The target is the coat protein from Leviviricetes.

Target sequence: MAFVDPIDIVYNSVTVHLPRVETGGRRSVYKSVDDIFTLTISHTEQKNRVRTVVRLDRTIVVPDPVSAVNDYDTCTIQTVIERPKFGFTMTDVERQSSSMGGLLTNATIDKLFGTES

Starting binder sequence: SMEEMRERLRRMVEEEGDEEEARELTEEMREEARRLAGGNPEEAERIFNKFMFFFIILQQLREEERRRNQ

The two are predicted to dock like this:
């Protein structure tokens, strides 16, 4: 119920404070003071399923070498937890989430993104 | 240990700790992440972010359960 506000994350060895800037019944938004980071937490329910999304956006100025115009662009990374309403315990989901987090290392991202081309 | 901190986070969520208690636990997460990382700042960053993400997920799962129980 009462949750830490701001939420802290660490990016490139710098702690980023994300104060809550919006809350609704099914969605909360946390944003850094400089507007670079946005953390969005949302829930969607369908008849027999629940979908929870934790989304981290980073928006920065990106030079466009073709046009020579600097513009804002966003990198989004999110985790989606989608499950039946019943049958999976909190512990089951915690364990699966932990396993997924263990796969996302810097080495894995290097392979996915472009050092293997 | 990772599991000891995870258990503390579970208890905080189940006992519906207030914002001040959650803030204090966040500092403990930071210290434990440093210990587990053995002085490697990049590893400490990764571990802290894992604890925070886990904490966020636990809170969301608990809140969803409460909504269903009226």
């Amino acid at each position: 119920m009462a949750f830490v506000d701001p939420i802290d994350i660490v990016y490139n060895s710098v702690t980023v404070h994300l104060p809550r800037v919006e809350t609704g019944g099914r969605r909360s938004v946390y944003k850094s003071v400089d507007d670079i980071f946005t953390l969005t937490i949302s829930h969607t329910e369908q008849k027999n399923r629940v979908r929870t999304v934790v989304r981290l956006d980073r928006t920065i100025v990106v030079p466009d070498p073709v046009s020579a115009v600097n513009d804002y662009d966003t990198c989004t990374i999110q985790t989606v937890i989608e499950r039946p309403k019943f049958g999976f315990t909190m512990t089951d989901v915690e364990r699966q989430s932990s396993s997924m987090g263990g796969l996302l290392t810097n080495a894995t991202i290097d392979k996915l993104f472009g050092t293997e081309s | 240990s990772m599991e000891e901190m995870r258990e503390r986070l579970r208890r905080m969520v189940e006992e519906e700790g207030d914002e001040e208690e959650a803030r204090e636990l966040t500092e403990e997460m930071r210290e434990e992440a440093r210990r587990l990382a053995g002085g490697n700042p990049e590893e400490a960053e990764r571990i802290f972010n894992k604890f925070m993400f886990f904490f966020i997920i636990l809170q969301q799962l608990r809140e969803e359960e409460r909504r269903r129980n009226q």

All structures and effects on binding described here are computed predictions, not measurements.

The first trial puts p.Gln60Ala into the binder's third helix, and predicted binding is improved. Gln60 lies against the target's Ile41 and His43 and hydrogen-bonds to the histidine, whereas alanine only grazes these residues, Phe3 and Thr52. Elsewhere, binder Gln59 gains a hydrogen bond to the backbone of target Val4. A small side chain may let the helix settle more comfortably, outweighing the lost bond. This variant becomes the running best.

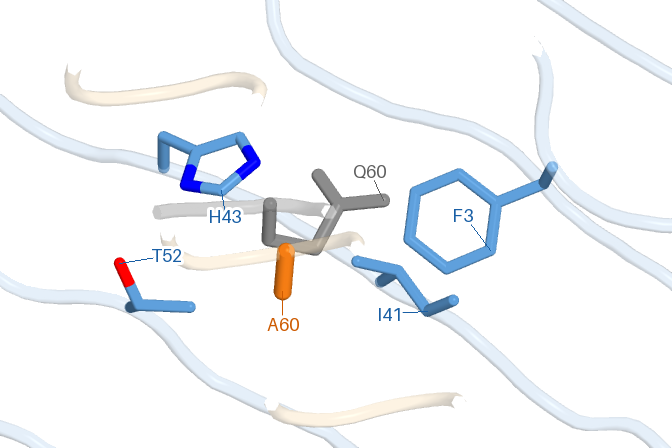
The p.Gln60Ala site, with the old side chain in gray, the new one in orange, and target Phe3, Ile41, His43 and Thr52 in blue. Throughout, dashed lines are the polar contacts of just the one model drawn; the text goes by what most predictions agree on, which may be fewer bonds.

With p.Glu19His + p.Phe55Val + p.Glu63Ile, the modelled interaction gets weaker. In the second helix, His19 replaces a repulsion from the target's Asp5 with simple contact. In the third, Val55 meets target Val4 as the larger phenylalanine did, and position 63 remains marginal to target His43. Binder Met52 loses contact with target Ile7. The cost may lie in reduced hydrophobic packing, but no single substitution can be blamed.

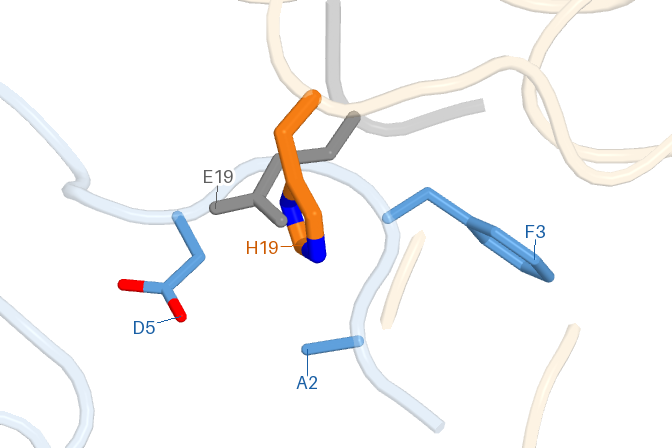
The p.Glu19His site beside target Ala2, Phe3 and Asp5.

Next comes p.Arg67Glu, near the end of the third helix, which leaves predicted binding unchanged. Arg67 rests against the target's Arg26, despite their like charges, and hydrogen-bonds to the backbone of target Gly25. Glutamate removes the repulsion but hardly reaches Arg26 and loses the bond, so the effects plausibly cancel. The running best keeps arginine.

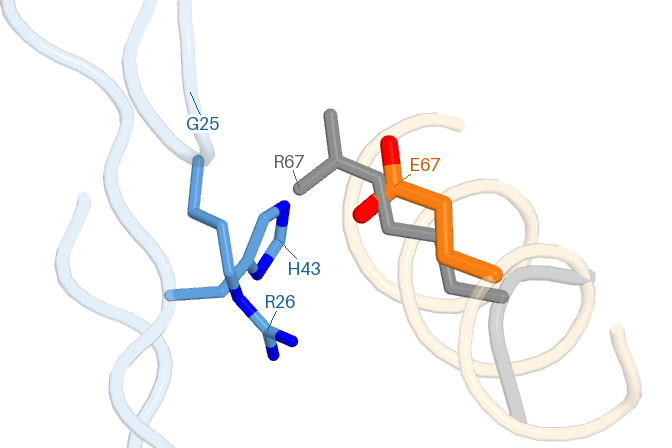
The p.Arg67Glu site with target Gly25, Arg26 and His43.

The predicted effect of p.Glu19Arg is neutral. Arginine turns the repulsion between the binder's Glu19 and the target's Asp5 into a salt bridge. Such pairs often yield little on a protein surface, where water competes for both charges and a long side chain must give up its freedom. The substitution is not carried forward.

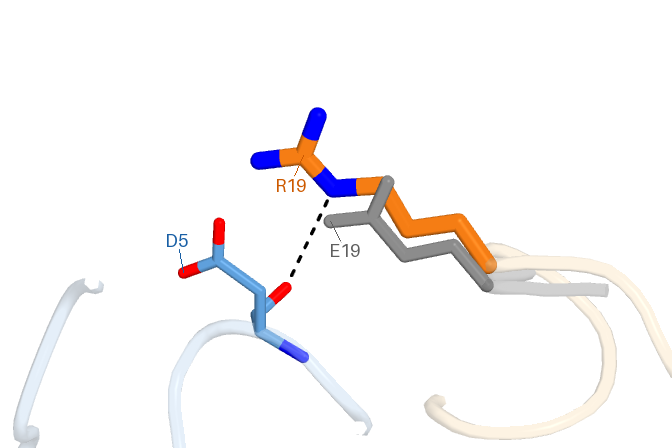
The p.Glu19Arg site opposite target Asp5.

For p.Arg23Gln + p.Phe48Tyr + p.Phe54Gln, the predicted effect is positive. In the second helix, Gln23 hydrogen-bonds to the backbone of the target's Asp5, which arginine only brushed. In the third, Tyr48 preserves the ring's contacts with target Asp8 and Val10 and adds a hydrogen bond to the Asp8 backbone, while Gln54 settles against target Glu94. Binder Arg6 also gains a salt bridge to Glu94. The new backbone bonds are a plausible source of the gain, though their contributions cannot be separated. All three substitutions enter the running best.

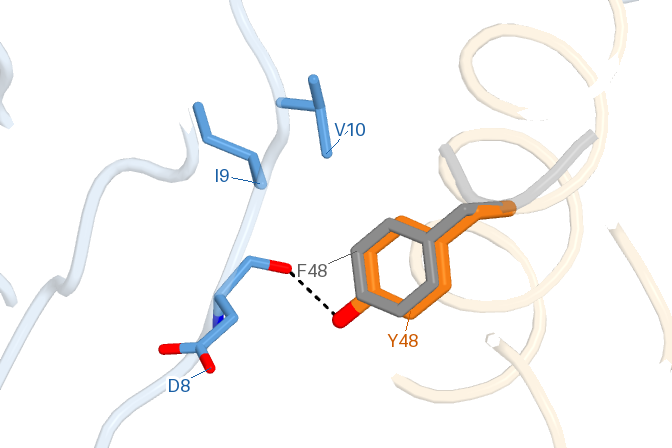
The p.Phe48Tyr site alongside target Asp8, Ile9 and Val10.

Predicted binding is greatly reduced by p.Leu58Ala + p.Arg62Tyr + p.Glu63Asp, all in the third helix. Alanine gives up most of leucine's contact with the target's Met90 and Glu94, and Tyr62 stays as peripheral to Met90 as arginine was. Asp63, a carbon shorter than glutamate, loses the hydrogen bond to target His43. Either loss could matter, as could aspartate's poor fit to helices.

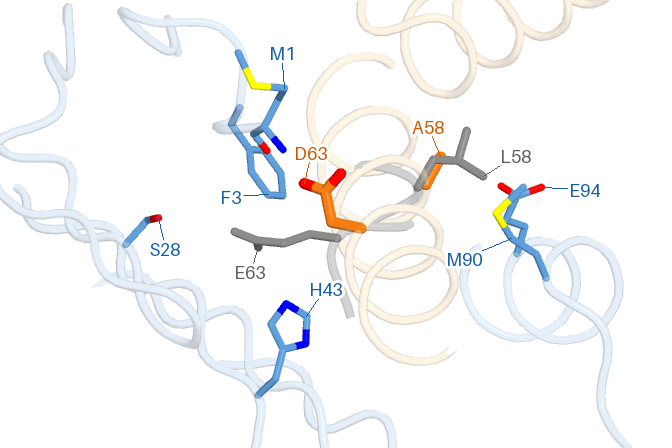
The p.Leu58Ala and p.Glu63Asp sites with target Met1, Phe3, Ser28, His43, Met90 and Glu94.

The trial of p.Glu45Lys + p.Tyr48Arg + p.Arg66Met gives a much weaker modelled interaction. Early in the third helix, Lys45 retains glutamate's contacts with the target's Val10 and the Ser13 backbone. Arg48, however, trades the ring's hold on target Asp8 and Val10 for a hydrogen bond to Thr15. At the far end, Met66 lets go of target Met1. Losing the aromatic ring that covers the target's strand is one likely cost.

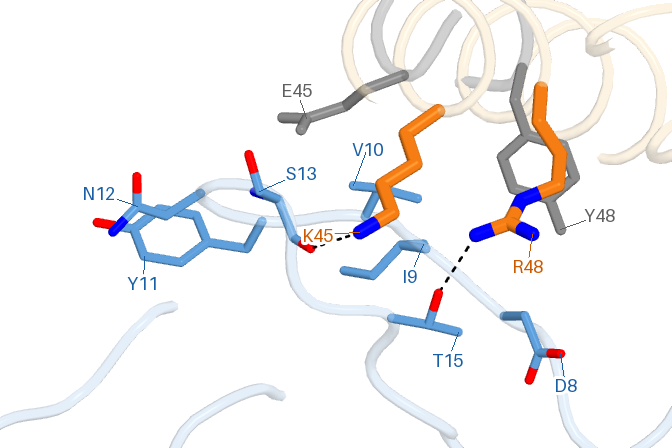
The p.Glu45Lys and p.Tyr48Arg sites along target Asp8 to Ser13 and Thr15.

When p.Val13Ser + p.Phe53Tyr + p.Leu61Glu is tried, the predicted effect is negative. Ser13, in the first helix, largely withdraws from the target's Met90. In the third, Tyr53 swaps packing against target Thr79 and Ser97 for a hydrogen bond to Thr79. Glu61 forms a salt bridge with target Arg83 and still meets Val93, but abandons Ile81 and Met90. The new polar bonds seem a poor exchange for covering this hydrophobic patch.

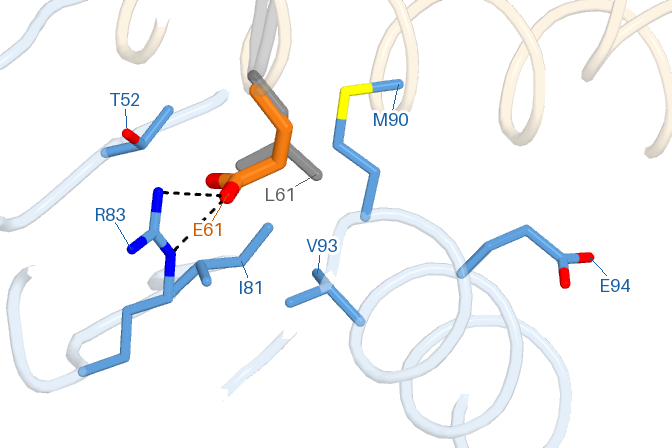
The p.Leu61Glu site among target Thr52, Ile81, Arg83, Met90, Val93 and Glu94.

Combining p.Gln54Arg + p.Ile56Tyr + p.Leu61Val in the third helix reduces predicted binding sharply. Position 54 shifts from the target's Glu94 to Ser98. Tyr56 keeps target Ile7 and reaches Phe3 and the Asp8 backbone, but leaves Val54. Binder Val61 is hydrophobic yet apparently too short, making little contact with the target patch that leucine covered. Both replacements of Leu61 thin this packing, which suggests that reach matters along with polarity, although neither is tested alone.

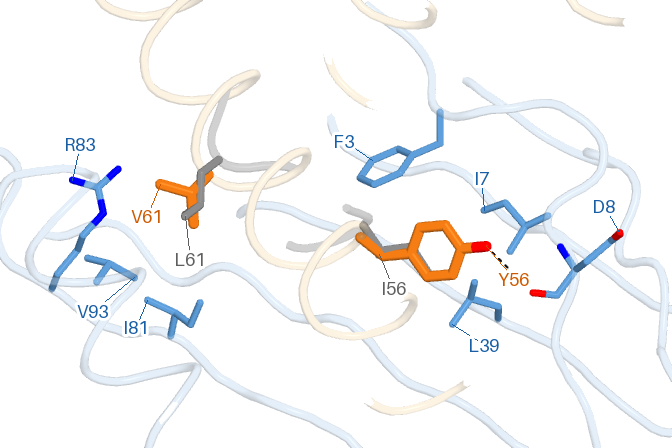
The p.Ile56Tyr and p.Leu61Val sites with target Phe3, Ile7, Asp8, Leu39, Ile81, Arg83 and Val93.

The modelled interaction gets weaker with p.Glu45Lys + p.Phe53Leu + p.Phe55Tyr. Lys45 again maintains contact with the target's Val10 and Ser13. Leu53 has no consistent partner where phenylalanine met target Thr79 and Ser97, and Tyr55 drifts from target Val4. These packing losses could explain the result, but a penalty from lysine remains possible, since both variants carrying it fall behind.

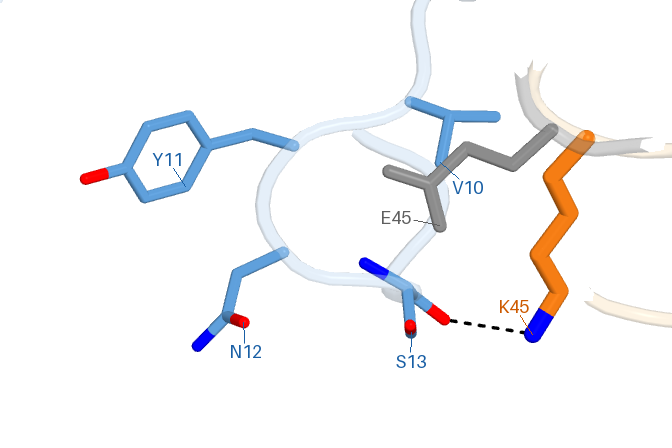
The p.Glu45Lys site next to target Val10, Tyr11, Asn12 and Ser13.

With p.Glu19Asn + p.Leu58Ala + p.Arg67His, predicted binding is greatly improved. Neutral Asn19 ends the repulsion from the target's Asp5, hydrogen-bonds to its backbone and touches Met1. His67 stays against target Arg26 and now hydrogen-bonds to it, exchanging the bond to Gly25 and shedding most of the positive charge. Ala58 again loosens contact with target Met90 and Glu94, so that loss is evidently tolerable here. Binder Val13 and Gln23 gain contacts with the target's N-terminal segment, while Arg6 and Arg10 lose theirs with its helix.

Charge reversal alone did nothing at 19 or 67, so the gain may owe more to compact hydrogen-bonding side chains and a closer fit to the N-terminal segment. The three substitutions are carried forward together as the running best.

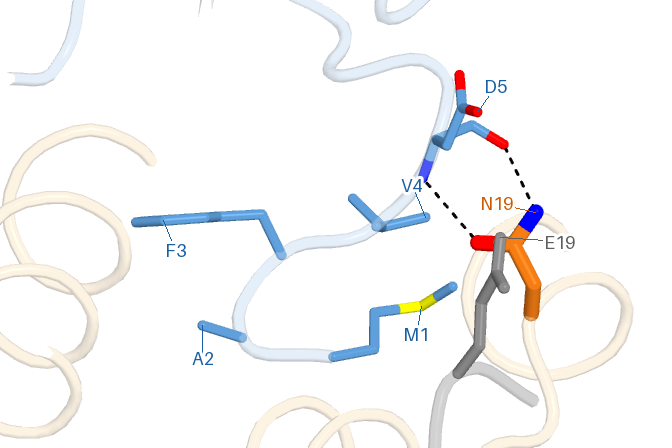
The p.Glu19Asn site beside target Met1 to Asp5.

The predicted effect of p.Glu14Tyr + p.Asn40Asp + p.Glu63Asp is strongly negative. Tyr14, in the first helix, gains contact with the target's Met90, and loop position 40 stays off the interface. Asp63 keeps the His43 hydrogen bond this time but loses target Ala2. Binder Val13 and Gln23 also surrender their recent gains, suggesting a looser hold on the N-terminal segment. Both Asp63 variants fare badly, so a lost His43 bond cannot be the common explanation.

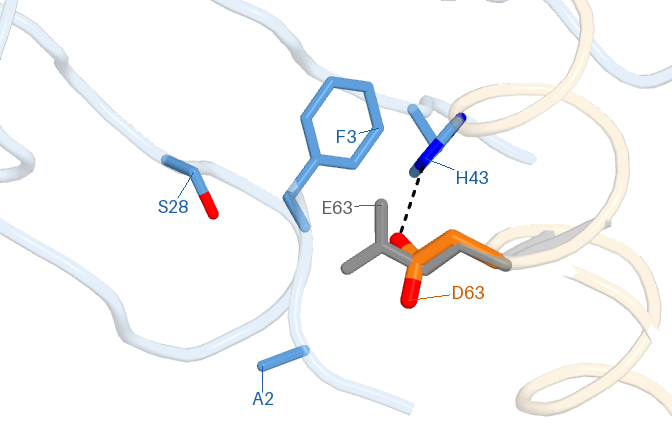
The p.Glu63Asp site with target Ala2, Phe3, Ser28 and His43.

Introducing p.Glu45Leu + p.Met52Phe + p.Ala60Glu greatly reduces predicted binding, and the binder can no longer be placed reliably. Leucine cannot reproduce Glu45's hydrogen bonds to the backbone of target Asn12 and Ser13. Phe52 adds bulk near target Ile7, and Glu60 puts size and charge where trimming to alanine helped. These are only suspects, because the new contacts are unknown.

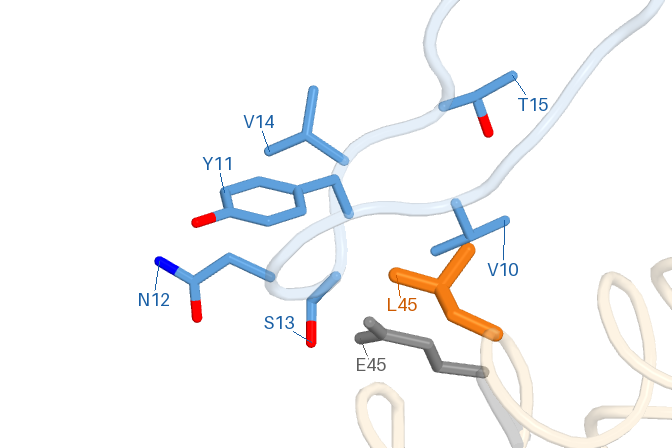
The p.Glu45Leu site, overlaid on the earlier design's pose, with target Val10 to Thr15.

For p.Glu14Ile + p.Ala22Leu + p.His67Gln, the modelled interaction is far weaker. Ile14 stays at the fringe, and Leu22, in the second helix, meets the target's Val4 as alanine did. Gln67 bonds to the backbone of target Gly25 but releases Arg26. Binder Val13 loses target Ala2, and Gln23 loses packing against Asp5 and Pro6. The larger leucine may be displacing that segment, and the lost Arg26 contact may add to the cost.

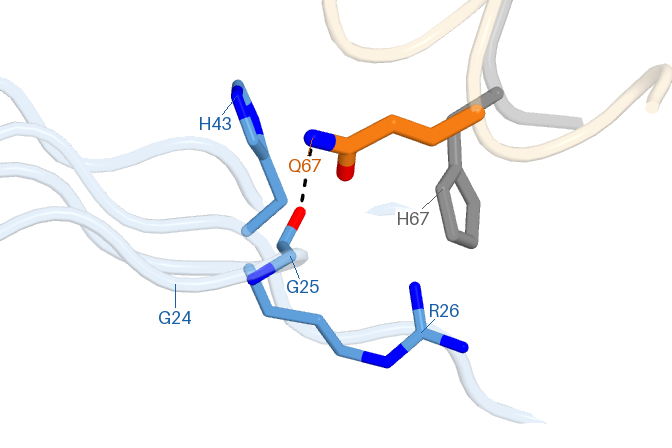
The p.His67Gln site with target Gly24, Gly25, Arg26 and His43.

Predicted binding drops steeply with p.Asn49Tyr + p.Ile56Val + p.Arg62Lys, leaving no trustworthy model of the complex. In the running best, Asn49 hydrogen-bonds to the backbone of the target's Val10, Ile56 contacts target Phe3 and Val54, and Arg62 lies on target Met90 while pairing with Glu94. Tyrosine is probably too large to copy asparagine's bond, though the two conservative changes may also contribute.

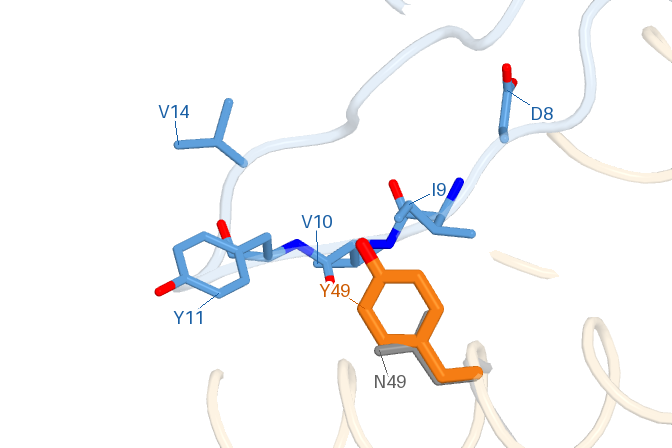
The p.Asn49Tyr site, overlaid on the earlier design's pose, with target Asp8 to Tyr11 and Val14.

The trial of p.Tyr48Arg + p.Phe55Gln + p.Arg66Asn has a strongly negative predicted effect, and the binder's placement is uncertain. Phe55 and Arg66 only skim the target's Ala2, whereas Tyr48 covers target Asp8, Ile9 and Val10 and bonds to the backbone. Its removal is the likeliest cause, consistent with the earlier Arg48 variant, though both also alter position 66.

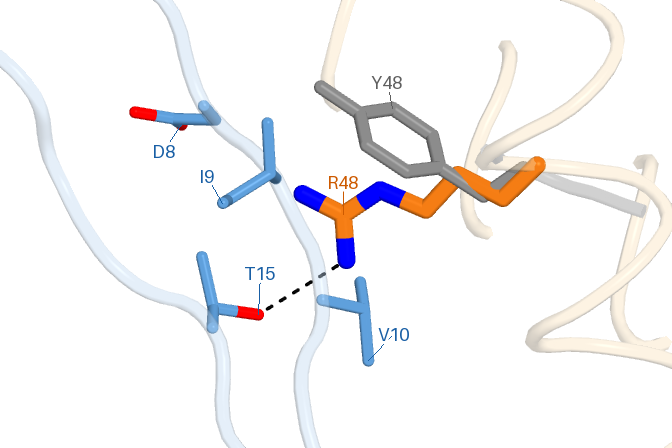
The p.Tyr48Arg site with target Asp8, Ile9, Val10 and Thr15.

The overall best design carries p.Glu19Asn + p.Arg23Gln + p.Phe48Tyr + p.Phe54Gln + p.Leu58Ala + p.Gln60Ala + p.Arg67His. Its interface is confidently modelled, and predicted binding is greatly improved over the start.

Final binder sequence: SMEEMRERLRRMVEEEGDNEEAQELTEEMREEARRLAGGNPEEAERIYNKFMFQFIIAQALREEERHRNQ

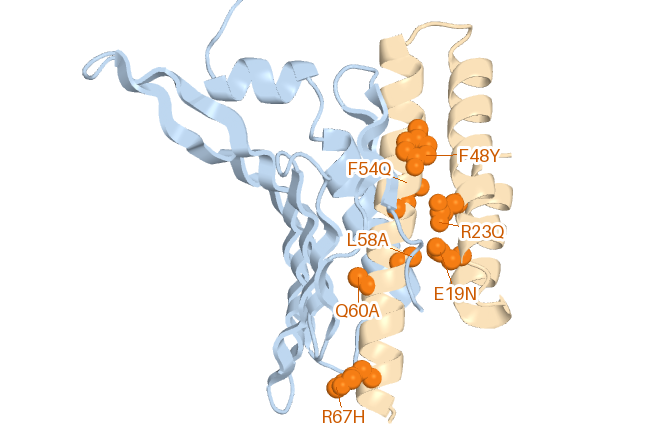
The final complex, with the target in pale blue, the binder in pale orange and the substituted side chains as orange spheres.

The predictions favor a binder that hydrogen-bonds to the target's backbone from Asp5 to Ser13, using neutral amides at 19, 23 and 49, tyrosine at 48 and glutamate at 45. They also favor hydrophobic side chains of the right reach: binder Val13 and Ala22 against the N-terminal segment, Phe53, Ile56 and Ile57 across target Phe3, Val54, Thr79 and Ile81, and Leu61 on target Ile81, Met90 and Val93. Position 60 is best kept small, the only gain traced to a single substitution.

Around this core, the favored design pairs binder Arg30 with target Asp8, Arg62 with Glu94, Glu63 with His43, Glu64 with Arg83, and His67 with Arg26. Reversing the charge at 19 or 67 brings no predicted gain. With the caution that they were tried only in combinations, the changes to avoid are arginine at 48, lysine or leucine at 45, aspartate at 63, a shorter or charged residue at 61, replacement of Phe53, and extra bulk at 22, 49 or 60.